Researcher: The target is a bacterial iron-sulfur cluster assembly accessory protein. Its site spans strands, acidic loops and neighbouring helices.

Target: MIKLTEDAAKQITAQIKASGTETDPLRIAVTQHASHKGFQYLMGFDKQSDNDSLYDVRGIKIIIHNDLLDIVNGMEVDFVEIDGEENQFIFKNPNDPNYKAATE

Starting minibinder: SRRNFSPEEREYYRRYAVFPIYFRGPAGRPPDPKQRELLEKARRGEKLTPYQQRRLDQLREAAREGFLGEELLRRLEAVQ

Modelled complex:
């Protein structure tokens, strides 16, 4: 199951309202790069297909391609300041070896 | 938003931090204003900040994975 912090949910809600995509779920996608030995994350509003699972997390409709469910299980999305720039979404994914290496 | 990250954590999060992008919206929906502004700046050949470059790279990755709709793809192609 994917989790959202309150800050992430607030920002996503604000972007739904600003973009007028109130009926489109948020897609979270994860890909692997052979050259980077880790995951890359993508998020964006998209239409659900038969190969997606739908979740309601803090009132946000989220879709995940069924092939990705195991590798996003337990992931938390937060919305934080990193380097004095605009806040950005970050992914705390226990299934991502690069996340474990950076956090331990 | 109010985290104390170690240098290693900060580097990891910086590398993978993202913004929502509009993959395949309803037919005829234009890209959001920030995406339009970014793509136009890049089309003009203006220097992007590291943050803006990351947003553009995320759009390119979404395109490579087949997630983008026709309008966003067309605008992204105009940059290249």
């Amino acid at each position: 199951m994917i989790k959202l912090t309150e800050d992430a949910a607030k920002q996503i809600t604000a972007q739904i309202k600003a973009s007028g995509t109130e009926t489109d779920p948020l897609r979270i996608a994860v890909t692997q790069h052979a050259s980077h030995k880790g995951f890359q994350y993508l998020m964006g509003f998209d239409k659900q297909s038969d190969n997606d699972s739908l979740y309601d997390v803090r009132g946000i409709k989220i879709i995940i391609h069924n092939d990705l469910l195991d590798i996003v299980n337990g992931m938390e999305v937060d919305f934080v300041e990193i380097d004095g720039e605009e806040n950005q979404f970050i992914f705390k994914n226990p299934n991502d070896p690069n996340y474990k290496a950076a956090t331990e | 938003s109010r985290r104390n990250f170690s240098p290693e954590e900060r580097e990891y999060y910086r590398r993978y931090a993202v913004f929502p992008i509009y993959f395949r919206g309803p037919a005829g929906r234009p890209p959001d204003p920030k995406q339009r502004e970014l793509l136009e700046k890049a089309r003009r050949g203006e220097k992007l900040t590291p943050y803006q470059q990351r947003r553009l790279d995320q759009l390119r990755e979404a395109a490579r994975e087949g997630f983008l709709g026709e309008e966003l793809l067309r605008r992204l192609e105009a940059v290249q």

Modeller: Every structure, gain, loss and neutral result here is a computational estimate, not a measurement. Each candidate is compared with the parent, the best binder so far.

Researcher: Does Y12F+Y51R bind more tightly or more loosely?

Modeller: Neither; predicted binding is about the same, so the parent stays. In the first helix, F12 keeps its packing but lacks the hydroxyl that bonded to target D96. In the third, R51 loses a hydrogen bond to target E86. Both bonds seem dispensable here.

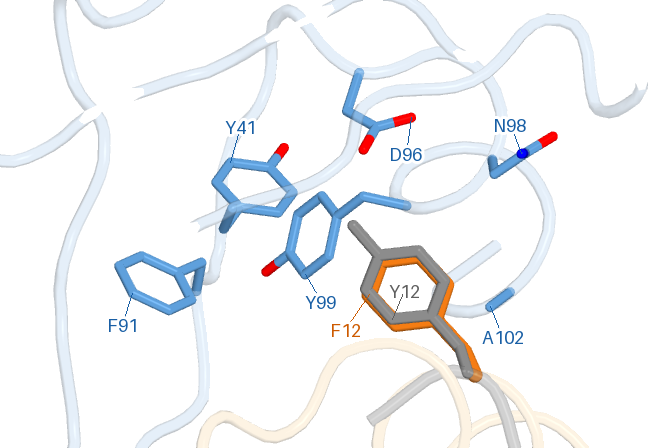
Y12F near target D96, N98 and Y99, with the old side chain gray, the new orange and target residues blue. Here and below, any dashes link polar atoms that lie close in one sampled model; some don't hold up in repeat predictions, and the text doesn't count them.

Researcher: Is R3H+R14Y+R29F at least as good as the parent?

Modeller: No, it is predicted to fall short, with no reliable pose. The arginines formed salt bridges with target D78 and D83 and a hydrogen bond to target S19's backbone. Losing their charge may matter.

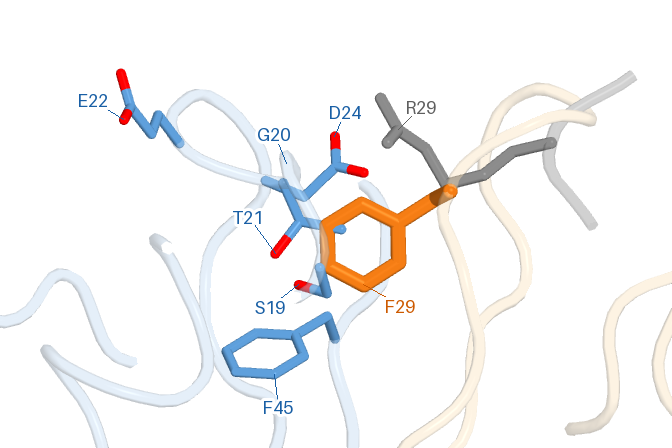
R29F overlaid on the parent's pose, near target S19 and D24.

Researcher: How would Y22W+R29E+Y51E change the interaction?

Modeller: It would likely weaken it, and the pose is uncertain. Binder Y22 rested on target F45. The new glutamates might be repelled near target D24 and E86.

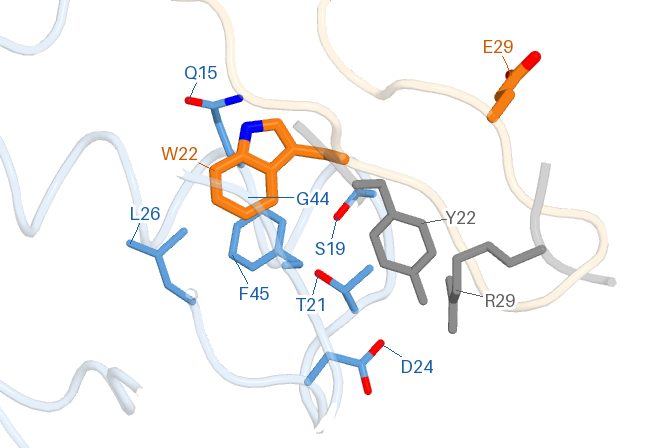
Y22W+R29E overlaid on the parent's pose, near target S19, D24 and F45.

Researcher: Does P20F+F23S reduce binding?

Modeller: No, predicted binding increases, making this the parent. Both loop residues only graze the target, and S23 gives up packing along target M43 to D46. However, binder I21 and R29 gain hydrogen bonds to target Q15, so the loop may settle better.

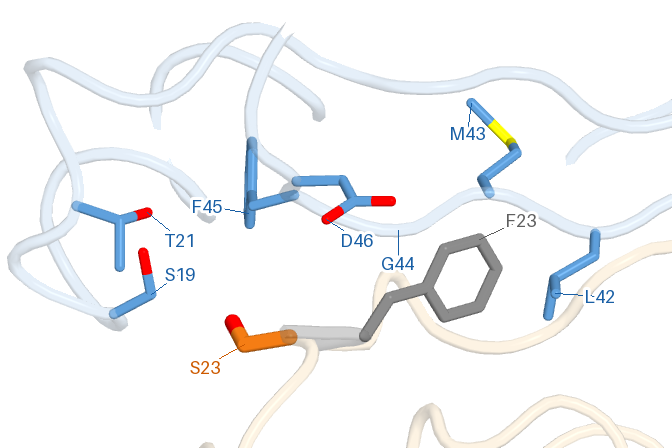
F23S beside target M43, G44, F45 and D46.

Researcher: What does I21L+K34F+Y51R do to affinity?

Modeller: It lowers predicted affinity sharply. Binder I21 filled a largely hydrophobic patch; leucine, branched differently, loses target L26 and G44. F34 forfeits a salt bridge to target E86, although R51 makes one.

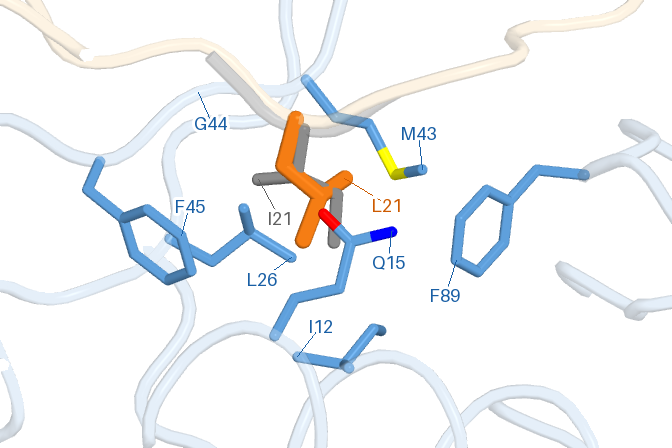
I21L among target I12, L26, M43 and F89.

Researcher: Should R14K+G69A be avoided?

Modeller: Yes, modelled binding drops. K14 keeps the salt bridge to target D83, and loop position 69 has no lasting contact either way. Binder Y12 loses a bond to target F91's backbone, but the cause is unclear.

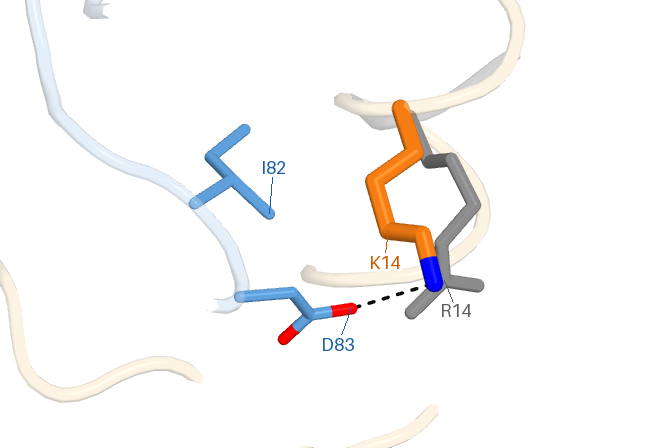
R14K beside target I82 and D83.

Researcher: Is P26S+K34R tighter or looser?

Modeller: Much looser, by prediction. R34, in the second helix, still pairs with target E86, and loop position 26 stays unengaged. Binder Y22 loses target L42 and binder R29 loses target Q15, which hardly explains so large a drop.

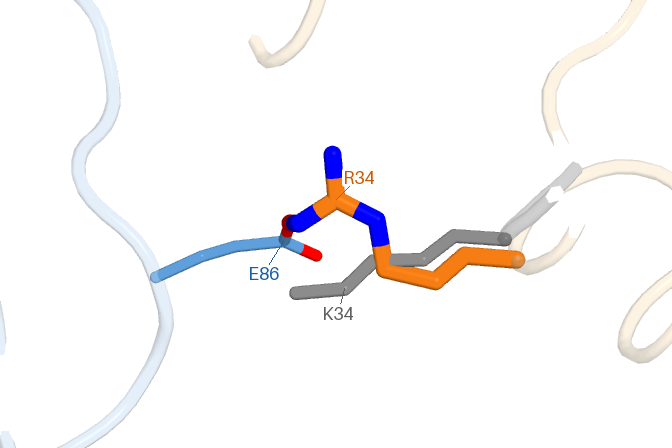
K34R beside target E86.

Researcher: Does Y22R+R24K+Y51R measure up to the parent?

Modeller: No, it is predicted to fall far short, without a dependable pose. Binder Y22 and R24 made backbone bonds with the target strand around F45, and R24 paired with target D46. Disturbing that stretch could be costly.

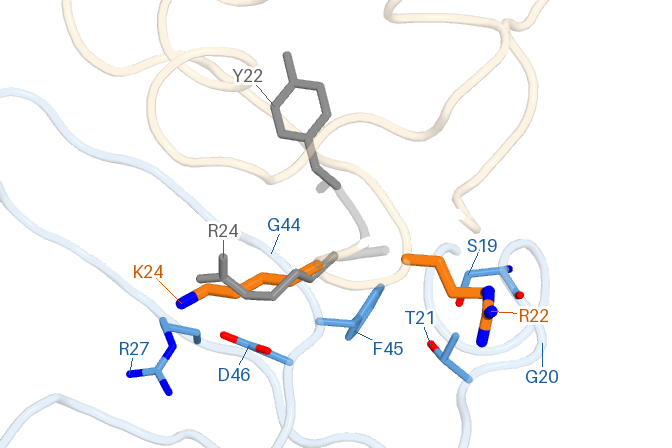
Y22R+R24K overlaid on the parent's pose, near target F45 and D46.

Researcher: How would R2E+Y12F+Y22F affect the interaction?

Modeller: It is expected to weaken it greatly, and no pose is trustworthy. Both tyrosines lose their hydroxyls, and binder position 2 turns acidic near target E81. Their effects cannot be separated.

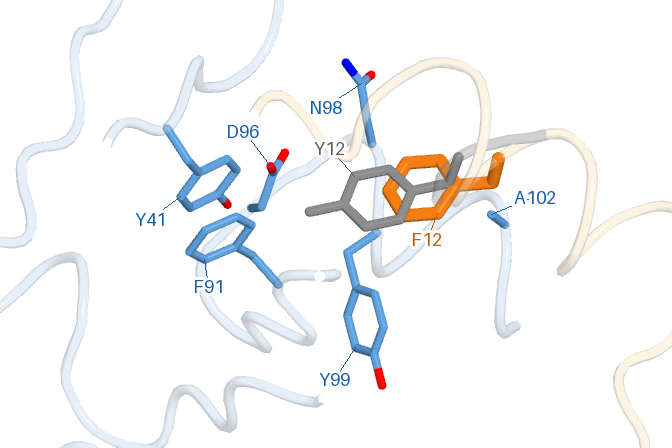
Y12F near target F91, D96 and Y99.

Researcher: Does S23F+P26S+Q58F reduce binding?

Modeller: No, predicted binding rises, and this becomes the parent. The pose shifts, and the restored F23 lies along target L42 to D46. S26 hydrogen-bonds to target D24 and F45's backbone, which proline's side chain cannot do. In the third helix, F58 meets hydrophobic target L42, where glutamine had no stable contact. All three may contribute.

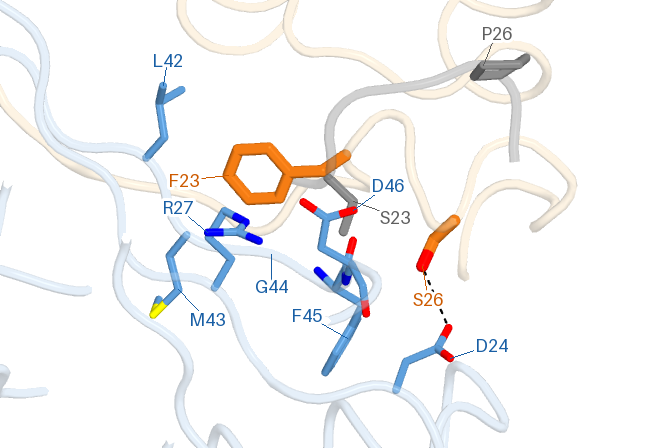
S23F+P26S near target D24, F45 and D46, with the old binder overlaid on the new pose.

Researcher: What does Y12F+K34R do to affinity?

Modeller: Computed affinity falls steeply. F12 loses target D96 and A102, while R34 keeps its salt bridge. Binder Y13, Y22 and S26 also lose hydrogen bonds, suggesting a wider loosening.

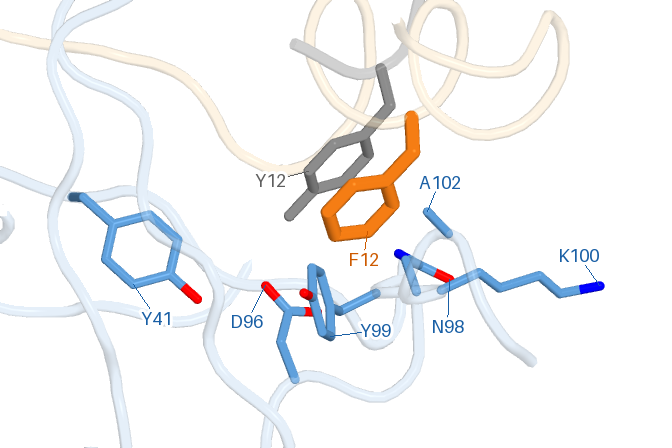
Y12F near target D96, Y99 and A102.

Researcher: Should Y12F+F19Y+E77R be avoided?

Modeller: Yes, predicted binding drops heavily. F12 again loses target D96, loop residue Y19 merely brushes the target, and R77 in the fourth helix makes no lasting contact. Binder R29, Y51 and R54 lose hydrogen bonds too.

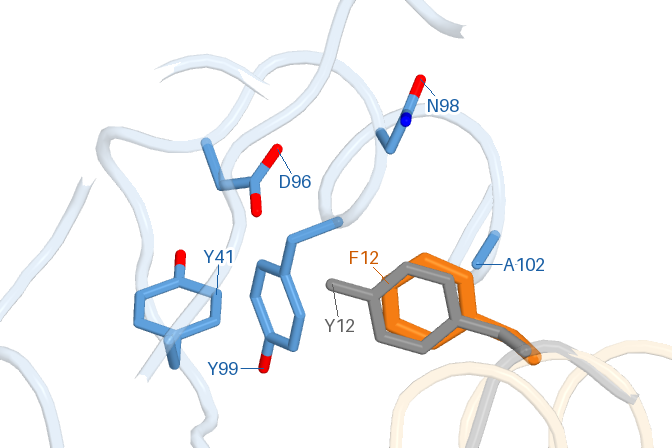
Y12F near target D96, N98 and Y99.

Researcher: Would Y12F+Y22P bind more tightly or more loosely?

Modeller: Far more loosely in the model. F12 retains only target N98, and P22 loses tyrosine's bond to target S19. Binder I21 and F23 also lose contacts with target F45, so proline may distort the loop.

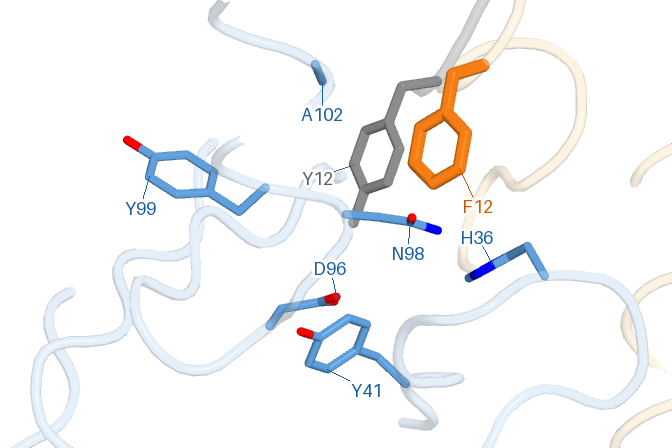
Y12F near target Y41, N98 and Y99.

Researcher: Does Y12F+P33E at least match the parent?

Modeller: No, it is predicted to bind less well. F12 keeps its packing but loses target D96. In the second helix, P33 only skimmed target A18, and E33 has no regular partner. The hydroxyl may matter in this parent, though its removal was tolerated earlier.

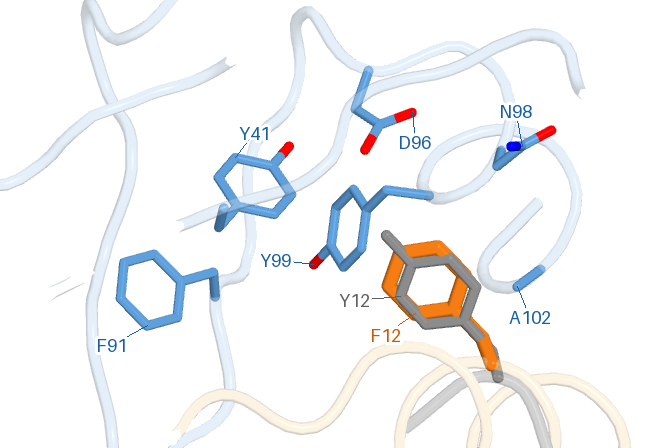
Y12F near target D96, N98 and A102.

Researcher: How would R14K+P33E change the interaction?

Modeller: It would strengthen it, by prediction, giving a new parent. K14 keeps the bridge to target D83 and adds packing on target I82, while E33 stays unengaged. Each appeared in a weaker candidate, so context seems important, and the contacts explain little.

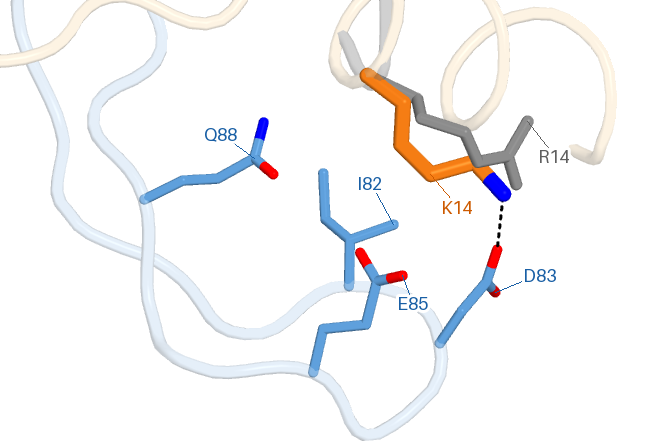
R14K beside target I82 and D83.

Researcher: Does E9L+A17R reduce binding?

Modeller: Yes, modelled binding falls substantially. L9 trades target T103 for Y99 and A102, which binder Y12 loses. R17 adds bonds to the backbone of target E86 and N87, but these apparently do not compensate.

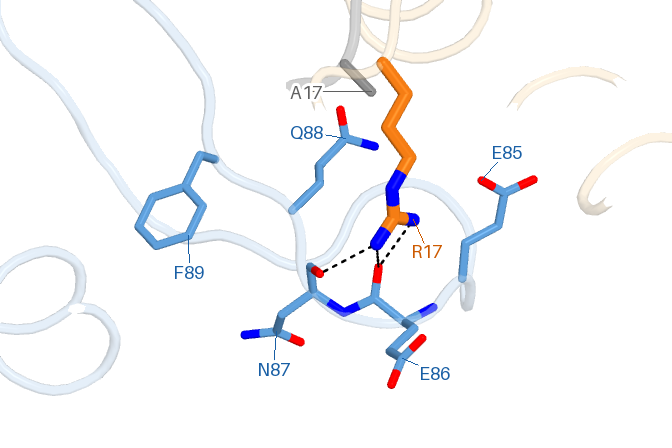
A17R near target E86, N87 and Q88.

Researcher: What does R10W+R24I do to affinity?

Modeller: It greatly lowers predicted affinity. W10 still touches target I82 but cannot form a salt bridge with D83, while position 24 stays marginal. The pose shifts and binder F5 and Y13 leave target I82, perhaps displaced by tryptophan's bulk.

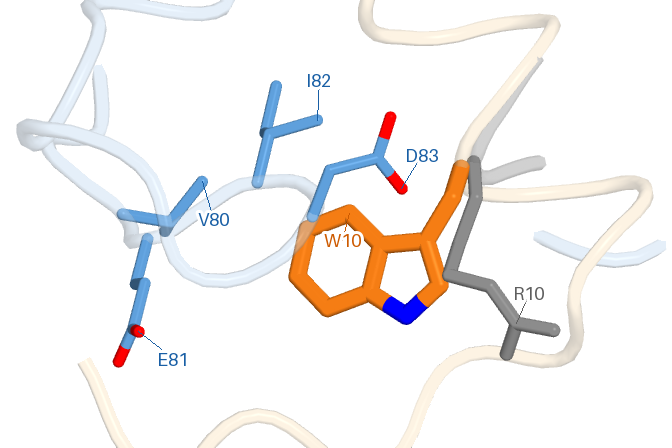
R10W beside target I82 and D83.

Researcher: Should Y12I+Y16L+A17I be avoided?

Modeller: Yes, predicted binding drops markedly. I12 loses the ring's packing on target N98 and Y99. L16 and I17 gain contacts, but the pose moves and binder E9 and Y13 lose some. The first helix may fit less well.

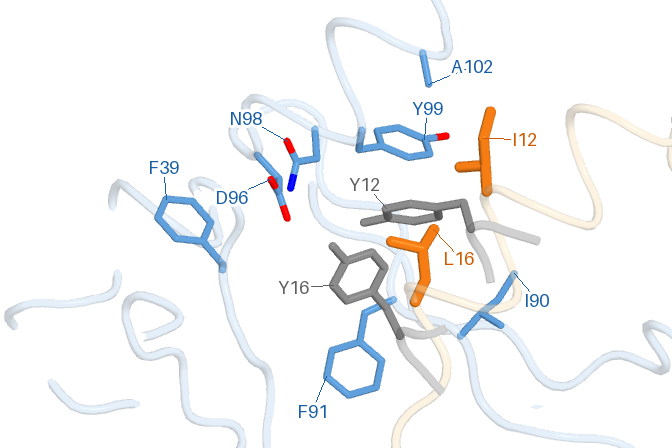
Y12I+Y16L near target F91, N98 and Y99.

Researcher: Which design is best overall?

Modeller: The one carrying R14K+P20F+P26S+P33E+Q58F, with F23 restored. It is predicted to bind far better than the start, with a confident interface.

Final sequence: SRRNFSPEEREYYKRYAVFFIYFRGSAGRPPDEKQRELLEKARRGEKLTPYQQRRLDFLREAAREGFLGEELLRRLEAVQ

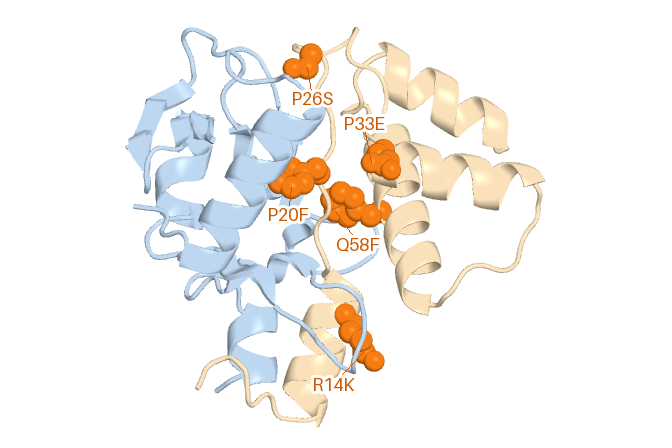
The final complex, with the target pale blue, the binder pale orange and side chains differing from the start as orange spheres.

Researcher: What does this target want from a binder?

Modeller: The predictions favor a loop that pairs its backbone with target M43 and F45, through binder I21 and F23. Hydrophobic side chains surround it: F20 now fills the patch at target I12, L26 and F89, while F23 and F58 cover target L42. Binder Y22 and S26 supply hydrogen bonds to target S19 and D24.

They also favor aromatic rings at binder 12 and 13 against target Y99, and positive charges facing the target's acids: binder R3 at D7 and D78, R10 and K14 at D83, R29 at D24, K34 at E86 and R54 at E85.

They argue against removing those charges, replacing Y12, Y22 or K34, or enlarging A17. Those changes all came in combinations, so individual blame remains uncertain.